# Mutations in a minibinder against a predicted HD-superfamily phosphohydrolase

The target is a predicted metal-dependent phosphohydrolase of the HD superfamily from Pseudomonadota.

Target sequence: MKARPLTDNALPDARVSADLRYWEATWAGLGVTTAPRQAFDQLRQRYDEPHRAYHTREHLEHCLSLLAGARSQCEHPDEVALALWFHDAIYEPLRSGNEAASADWLVEVARTAGVAETSIARMHALVMATRHDAPVQRHDESILVDIDLAILGAAPERFDAYEAQIRREYRWAPGPIYKAGRARILQAFLDRPAIYVTAMFHRRFEQAARANIARSLARLQR

Starting binder sequence: MTVEEFLNSPGAGEIKEEVKKMIIFSKHFNLPFETLVKHAYRYLSKYMDVDDEDLRSYLRRKVNE

Modelled complex:
């Protein structure tokens, strides 16, 4: 039993706005007193792009809000925050390499701002981890990847809306091959021993994510 | 007639675009080549006699571009 009454130990996620104040605080935590304003403005424009249905500012704010509850678990929480700002910065559905392009942009901005090269290397790896195609190597990468995947464990209605949002972003793709591709991605998550690798996210989201994915697979294969 | 000859023929523009979308999607999501072949074969068979080896050769070239 937890030391406190169970009704008191479930902290809600803090609501985070992806605004200039948050941006400035993140850069201050990296040792940069003058946050790069041009990059902030460009990121806000990117997250407002009309082709985005899921990968919008709402997704970024959800990720940053989850990070707020996980900051004490991070070795470098402001590196994770900055990586989250950039992880979907380049999102072009007709192109490959979105994550690498996003990581390169973060590197350019951070290097210009004078961030140490070791911190830059970790942040590049953090963004590259959002490809979700290999096991992560570092603890902060596990936290960031689990944050990015938290949507899979959302309430059923939100997960179903997320699936529709993804379909809208890929509305150019022919239906049958889209269904085949989506089903393969979702099945790959179910094939893992654990979708979430950190204890905190696994306890919170694992069961719901598996239920959501199974329901979606049944619809895609019908 | 080869798949390439058909897709470059007059009146096949929409069919060519649909196959192009399949190729782009396949590359973007790193789908198994056989998945791309299956869906392209099924689609093109509505419009032409598809030779399996010709289709595979065409798709292999386009995926590698």
């Amino acid at each position: 039993m937890k030391a406190r009454p169970l009704t008191d130990n479930a902290l809600p996620d803090a609501r985070v706005s992806a605004d200039l104040r948050y941006w400035e605080a993140t850069w201050a935590g990296l040792g940069v007193t003058t946050a790069p304003r041009q990059a902030f403005d460009q990121l806000r424009q990117r997250y407002d792009e009309p082709h985005r249905a899921y990968h919008t500012r709402e997704h970024l704010e959800h990720c940053l809000s989850l990070l707020a509850g996980a900051r004490s678990q991070c070795e470098h929480p402001d590196e994770v925050a900055l990586a989250l700002w950039f992880h979907d910065a380049i999102y072009e559905p007709l192109r490959s390499g979105n994550e690498a392009a996003s990581a390169d942009w973060l590197v350019e901005v951070a290097r210009t701002a004078g961030v140490a090269e070791t911190s830059i290397a970790r942040m590049h790896a953090l963004v590259m981890a959002t490809r979700h195609d290999a096991p992560v190597q570092r603890h902060d990468e596990s936290i960031l990847v689990d944050i990015d995947l938290a949507i899979l464990g959302a309430a059923p209605e939100r997960f179903d809306a997320y699936e529709a949002q993804i379909r809208r972003e890929y509305r150019w793709a022919p239906g049958p091959i889209y269904k085949a591709g989506r089903a393969r991605i979702l099945q790959a998550f179910l094939d893992r021993p654990a979708i979430y690798v950190t204890a905190m996210f696994h306890r919170r989201f694992e069961q719901a994510a598996r239920a959501n994915i199974a329901r979606s697979l049944a619809r895609l294969q019908r | 007639m080869t798949v390439e000859e058909f897709l470059n023929s007059p009146g096949a523009g929409e069919i060519k675009e649909e196959v192009k979308k399949m190729i782009i999607f396949s590359k973007h999501f790193n789908l198994p080549f056989e998945t791309l072949v299956k869906h392209a074969y099924r689609y093109l068979s509505k419009y032409m006699d598809v030779d399996d080896e010709d289709l595979r050769s065409y798709l292999r070239r386009k995926v590698n571009e």

All structures and outcomes described here are computed predictions, and none has been measured.

## 1. Position 18

Consider tyrosine in place of binder Glu18, which is predicted to improve binding. Both side chains lie against target Pro174 from helix 2, and binder Ile24 loses its contact with target Leu94. An aromatic ring may suit the proline better than a carboxylate does. This mutant becomes the current lead.

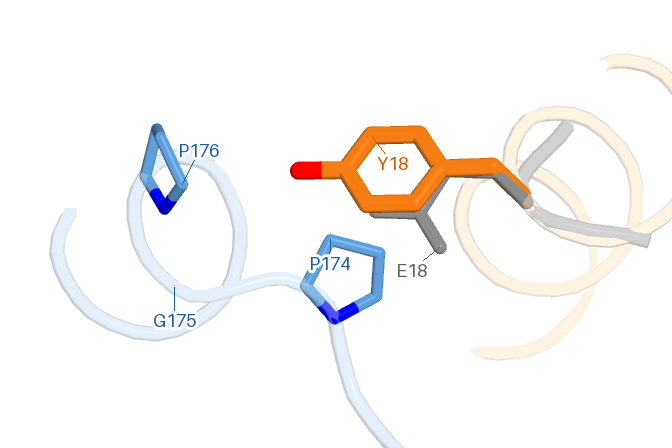
Tyrosine (orange) in place of binder Glu18 (gray), with target Pro174, Gly175 and Pro176 (blue). Dashes in these pictures mark polar contacts in a single prediction; the text counts only contacts that most of the models share.

## 2. Position 31

With tyrosine in place of binder Leu31, the modelled interface becomes much weaker. The leucine sits in the loop after helix 2 and rests on target Ile177 and Gly181, whereas the mutant cannot be placed reliably on the target. Glycine leaves the target backbone exposed, and a long, rigid ring may fit poorly against it. Leu31 stays.

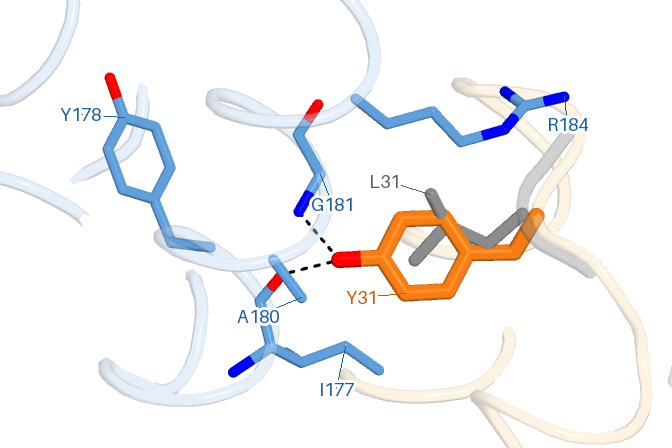
Tyrosine in place of binder Leu31, with target Ile177, Gly181 and Arg184.

## 3. Positions 24, 31 and 32

In terms of predicted binding, a binder with leucine in place of Ile24, phenylalanine in place of Leu31 and valine in place of Pro32 is a large step backward from the current lead. Leu24 adds target Leu94 and Phe31 adds target Ala180, but Val32 only grazes target Arg184, against which the proline packs. Crowding or a less rigid loop could be responsible; the mutations are not separated, and none is kept.

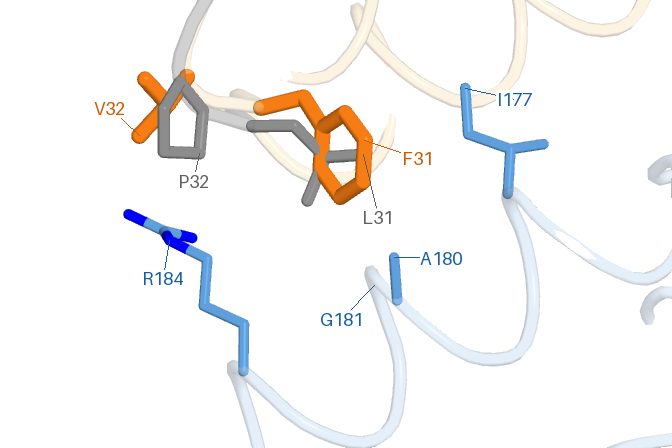
Phenylalanine and valine in place of binder Leu31 and Pro32, with target Ile177, Ala180, Gly181 and Arg184.

## 4. Positions 21, 25 and 31

Consider a binder with glutamine in place of Lys21, tryptophan in place of Phe25 and methionine in place of Leu31, which is expected to bind less well. Trp25 leaves target Ile177, Tyr178 and Gly181 for Pro93, Leu94, Tyr170 and Pro174. Gln21 loses target Trp172, Met31 trades target Gly181 for Ala180, and binder His28 loses its hydrogen bond to the target Arg95 backbone. The larger ring may fit poorly, although any of the mutations could contribute. The lead is unchanged.

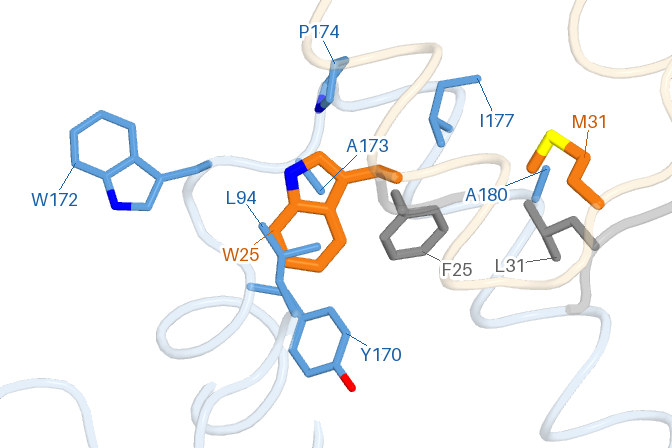
Tryptophan and methionine in place of binder Phe25 and Leu31, with target Leu94, Tyr170, Trp172 and Ile177.

## 5. Position 29

With methionine in place of binder Phe29, the predicted interface becomes stronger. This helix 2 residue keeps its contact with target Ile185 and gives up target Tyr170. The contacts alone do not explain the gain, but a flexible hydrophobic chain may settle here more easily than a ring. Met29 joins Tyr18 in the current lead.

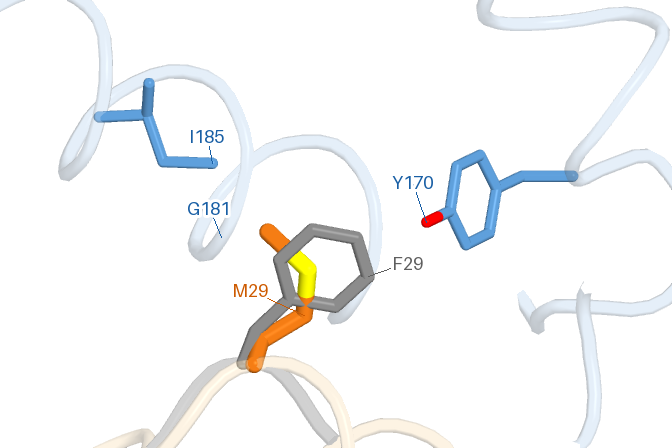
Methionine in place of binder Phe29, with target Tyr170, Gly181 and Ile185.

## 6. Positions 25, 31 and 39

In terms of computed binding, a binder with tyrosine in place of Phe25, serine in place of Leu31 and tryptophan in place of His39 falls far behind the current lead. All three original residues touch target Ile177, and His39, on helix 3, also meets target Pro176. The mutant has no dependable bound arrangement. Loss of the leucine's hydrophobic surface is one possible cause, and the set is discarded.

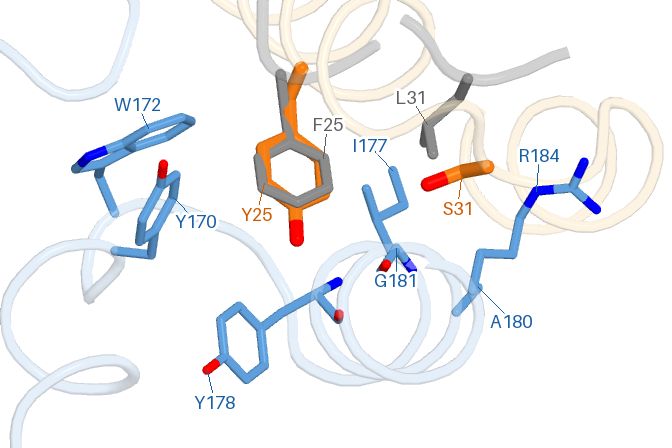
Tyrosine and serine in place of binder Phe25 and Leu31, with target Tyr170, Ile177, Tyr178 and Gly181.

## 7. Position 24

Consider threonine in place of binder Ile24, which leaves predicted binding about the same. The smaller residue still meets target Trp172 from helix 2, although binder Lys21 no longer does. Threonine shares isoleucine's branched shape, which may be enough here. The lead keeps Ile24.

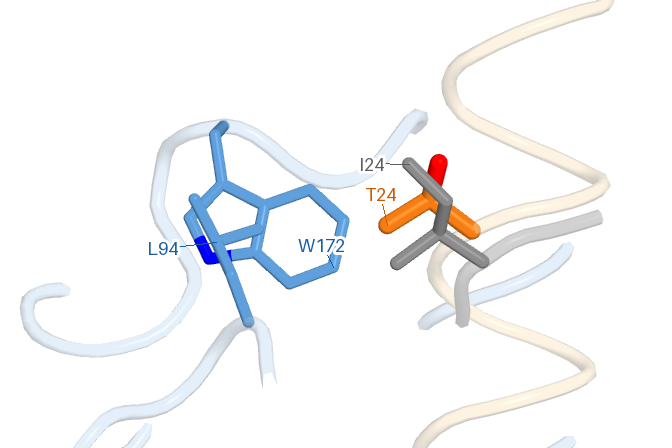
Threonine in place of binder Ile24, with target Leu94 and Trp172.

## 8. Positions 22, 25 and 28

With tryptophan in place of Met22, arginine in place of Phe25 and isoleucine in place of His28, all on binder helix 2, the modelled interface becomes far weaker. In the lead, Met22 touches target Pro174 and Ile177, Phe25 lies among aromatic and aliphatic target residues, and His28 hydrogen-bonds to target Tyr170 and the Arg95 backbone. No reliable complex emerges for the mutant, plausibly because it puts a charge in a hydrophobic site and removes a hydrogen-bonding side chain. The lead stands.

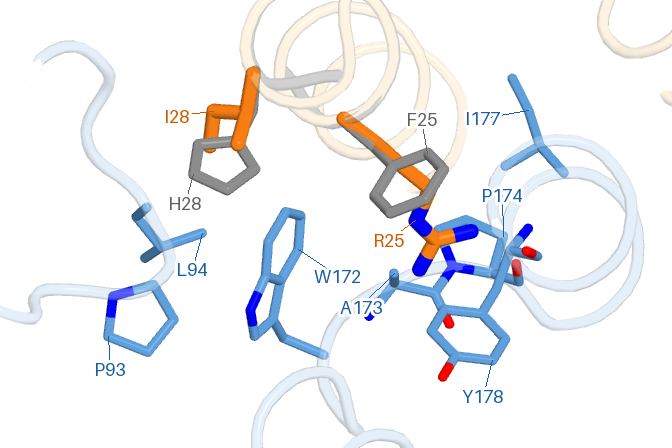
Arginine and isoleucine in place of binder Phe25 and His28, overlaid on the earlier design's pose, with target Pro93, Leu94, Trp172 and Tyr178.

## 9. Position 36

In terms of predicted binding, serine in place of binder Leu36 is a step backward. The leucine, on helix 3, only brushes target Ile177, and serine makes no lasting contact. Binder Lys21 and Met22 also lose target Trp172 and Pro174, respectively, suggesting that Leu36 helps position helix 2. It is retained.

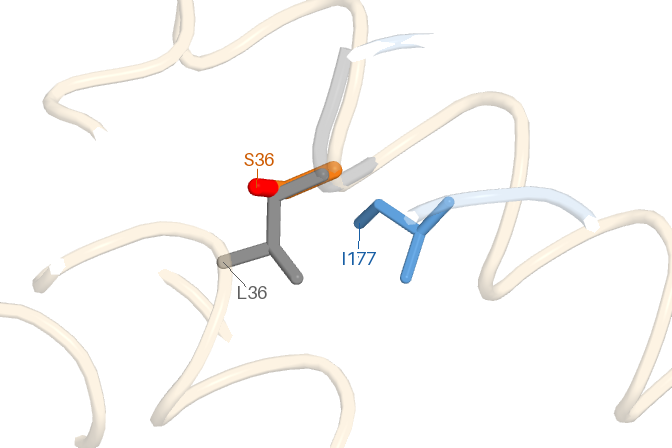
Serine in place of binder Leu36, with target Ile177.

## 10. Position 25

Consider serine in place of binder Phe25, which is predicted to worsen binding. Serine keeps target Trp172 and Ala173 but loses Tyr170, Ile177, Tyr178 and Gly181. Binder His28 and Met29 pick up contacts, yet His28 loses its bond to the target Arg95 backbone. These neighbours apparently cannot make up for the missing ring, and the mutant is dropped.

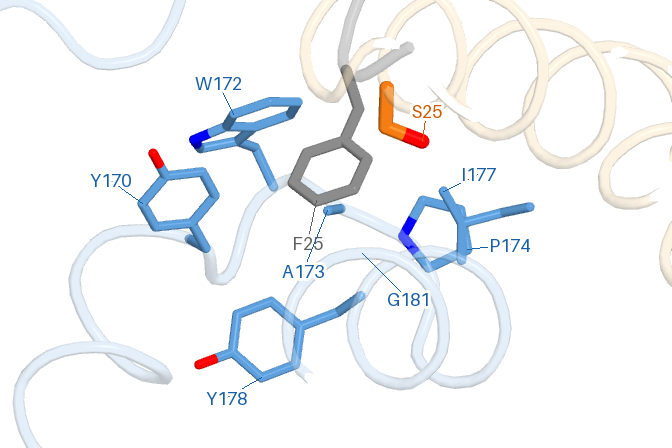
Serine in place of binder Phe25, with target Tyr170, Trp172, Ala173, Ile177 and Tyr178.

## 11. Positions 30, 49 and 57

With aspartate in place of Asn30, glutamate in place of Asp49 and alanine in place of Ser57, the binder's computed interface becomes neither stronger nor weaker. Loop residue 30 skims target Arg184 in either form, while loop residue 49 and helix 4 residue 57 have no persistent target partner, which probably explains the tolerance. Binder Lys21 loses target Trp172 without evident cost. None of the mutations is carried forward.

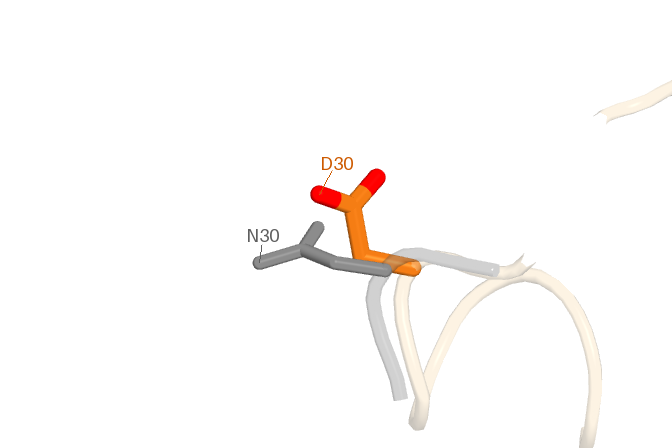
Aspartate in place of binder Asn30, with no target residue near enough to be drawn.

## 12. Positions 18, 25 and 32

In terms of expected binding, a binder with serine in place of Tyr18, alanine in place of Phe25 and glutamine in place of Pro32 is a major step backward. Ser18 hardly reaches target Pro174, Ala25 retains only target Trp172, and Gln32 lets go of target Arg184. Binder His28 gains target Trp172, and binder Met29 gains target Ile177 and Tyr178, but this seems too little to offset the combined losses. The lead is unchanged.

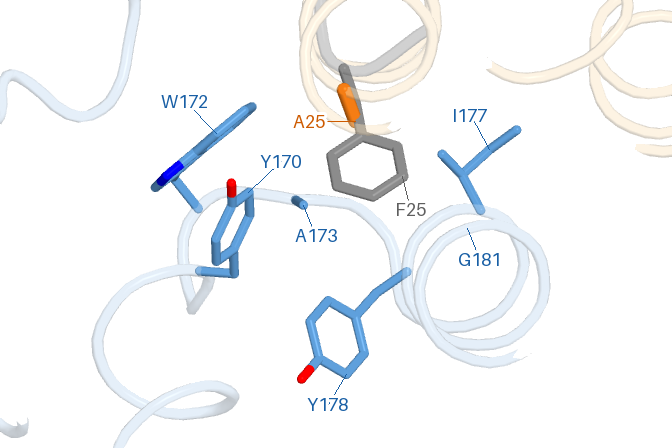
Alanine in place of binder Phe25, with target Tyr170, Trp172, Ile177 and Tyr178.

## 13. Positions 21, 25 and 28

Consider a binder with leucine in place of Lys21, tyrosine in place of Phe25 and lysine in place of His28, which is predicted to bind better. Leu21 preserves the contacts with target Trp172 and Pro174. Tyr25 keeps all of the phenylalanine's partners and adds a hydrogen bond to the target Tyr178 backbone. Lys28 gives up the hydrogen bond to target Tyr170, but bonds to the target backbone at Glu92 and Pro93 as well as Arg95, while lying along Pro93, Tyr170 and Trp172. Binder Met29 also gains target Tyr170.

Lysine's amino group is well suited to a loop offering several backbone carbonyls, and the tyrosine hydroxyl may anchor a ring that already fits. The gain cannot be assigned to one mutation, and all three enter the current lead.

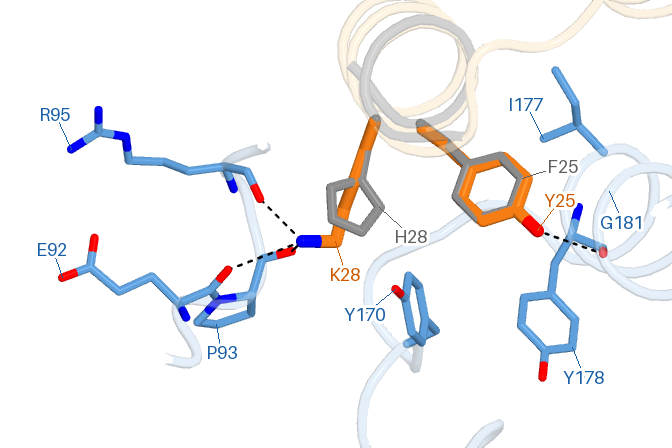
Tyrosine and lysine in place of binder Phe25 and His28, with target Glu92, Pro93, Arg95, Tyr170 and Tyr178.

## 14. Position 18

With threonine in place of binder Tyr18, the predicted interface is about as strong as before. Threonine still rests on target Pro174, although binder Leu31 loses target Gly181. An aromatic ring therefore seems dispensable at this position. The lead keeps Tyr18.

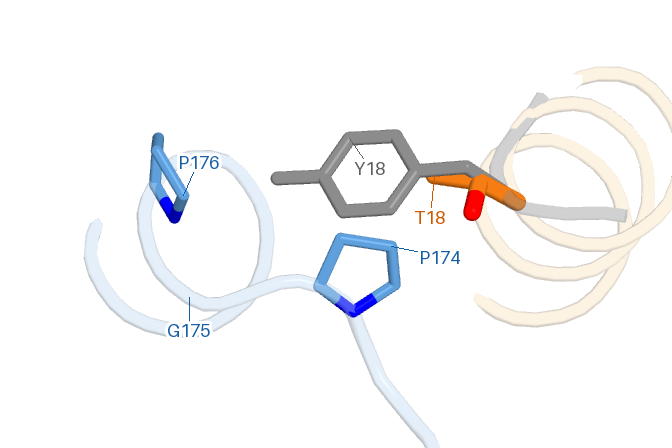
Threonine in place of binder Tyr18, with target Pro174, Gly175 and Pro176.

## 15. Position 42

In terms of modelled binding, glutamine in place of binder Arg42 is neither a gain nor a loss. Neither side chain engages the target consistently from helix 3, so the charge appears to matter little. Arg42 stays.

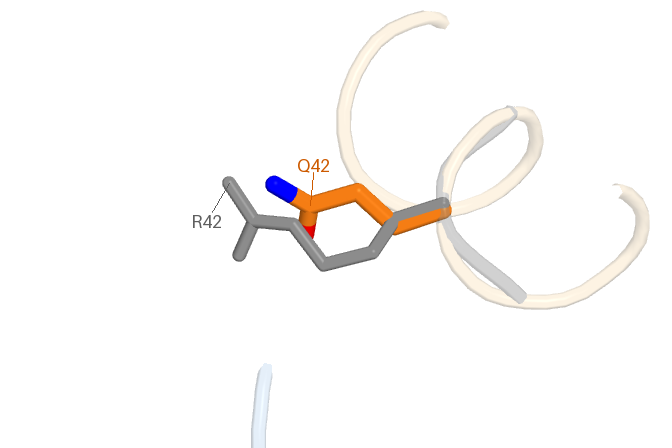
Glutamine in place of binder Arg42, with no target residue close enough to show.

## 16. Position 18

Consider leucine in place of binder Tyr18, which is predicted to worsen binding sharply. Leucine touches target Pro174 just as tyrosine and threonine do, so the contacts offer no explanation. The position may prefer an uncharged side chain with a polar group, but this is tentative. The mutation is not kept.

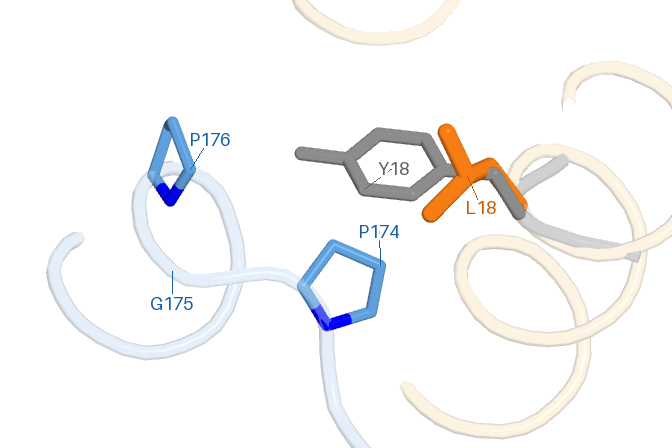
Leucine in place of binder Tyr18, with target Pro174, Gly175 and Pro176.

## 17. Positions 22, 25 and 32

With histidine in place of Met22, serine in place of Tyr25 and glutamate in place of Pro32, the binder's computed interface becomes weaker. His22 keeps target Pro174 and Ile177, but Ser25 makes only glancing contacts and Glu32 fails to engage target Arg184 despite its opposite charge. Hydrogen bonds to the target backbone at Tyr178 and, from binder His39, at Pro176 disappear. Binder Met29 reaches target Tyr178 and Gly181, and the binder Asn30 backbone bonds to target Arg184. The missing ring probably contributes to the decline, as in mutant 10, and the lead stands.

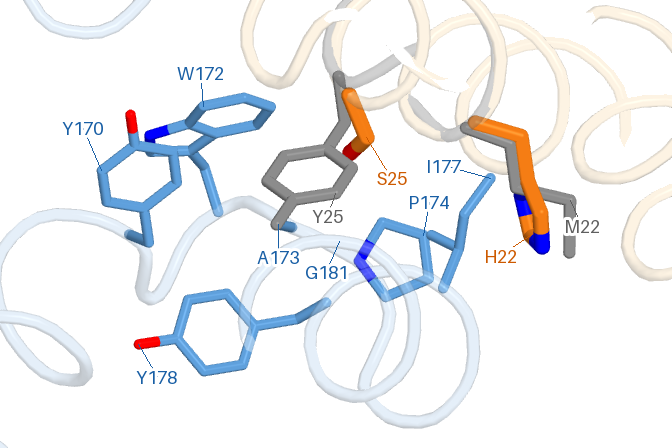
Serine and histidine in place of binder Tyr25 and Met22, with target Trp172, Pro174, Ile177 and Tyr178.

## 18. Position 31

In terms of predicted binding, alanine in place of binder Leu31 is a large step backward. Alanine only grazes target Ile177, Gly181 and Arg184. The effect spreads along helix 2: binder Leu21 and Ile24 lose target Trp172 and Met22 loses target Ile177, even as binder Tyr25 and Met29 find additional partners. Together with mutant 2, this suggests that leucine's size helps seat the binder. Leu31 is retained.

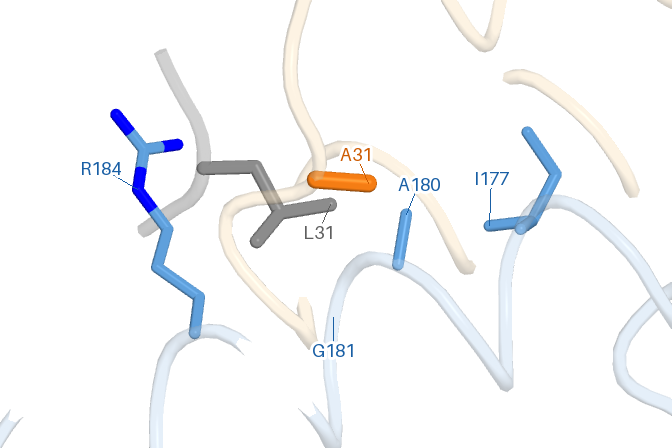
Alanine in place of binder Leu31, with target Ile177, Ala180, Gly181 and Arg184.

## Final design and target preferences

Mutant 13 is the best design overall and is predicted to bind far better than the starting binder. It carries Tyr18, Leu21, Tyr25, Lys28 and Met29.

Final binder sequence: MTVEEFLNSPGAGEIKEYVKLMIIYSKKMNLPFETLVKHAYRYLSKYMDVDDEDLRSYLRRKVNE

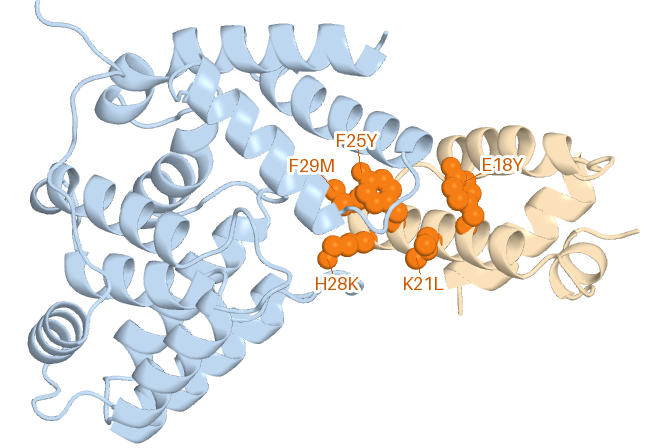
The final complex, with the target in pale blue, the binder in pale orange and side chains that differ from the start as orange spheres.

The predictions favor a largely hydrophobic helix face against the target segment from Tyr170 to Ile185, supplemented by hydrogen bonds to the target backbone. At its centre, binder position 25 suits phenylalanine or tyrosine. Leucine is preferred at binder position 31, over target Ile177 and Gly181, and methionine at 29, against target Ile185. Binder Lys28, favored in combination with Leu21 and Tyr25, reaches the target loop from Glu92 to Arg95. Around this core, the binder accepts tyrosine or threonine at 18 and isoleucine or threonine at 24. Its Met22, Pro32 and His39 supply further contacts, although none is tested alone.

In the binder, the predictions argue against leucine at 18, serine at 25 or 36, and alanine or tyrosine at 31. Tryptophan, arginine and alanine at 25, and replacements for Pro32, appear only in unfavorable combinations and warrant caution. The mutations at 30, 42, 49 and 57, which have little or no target contact, offer no predicted benefit.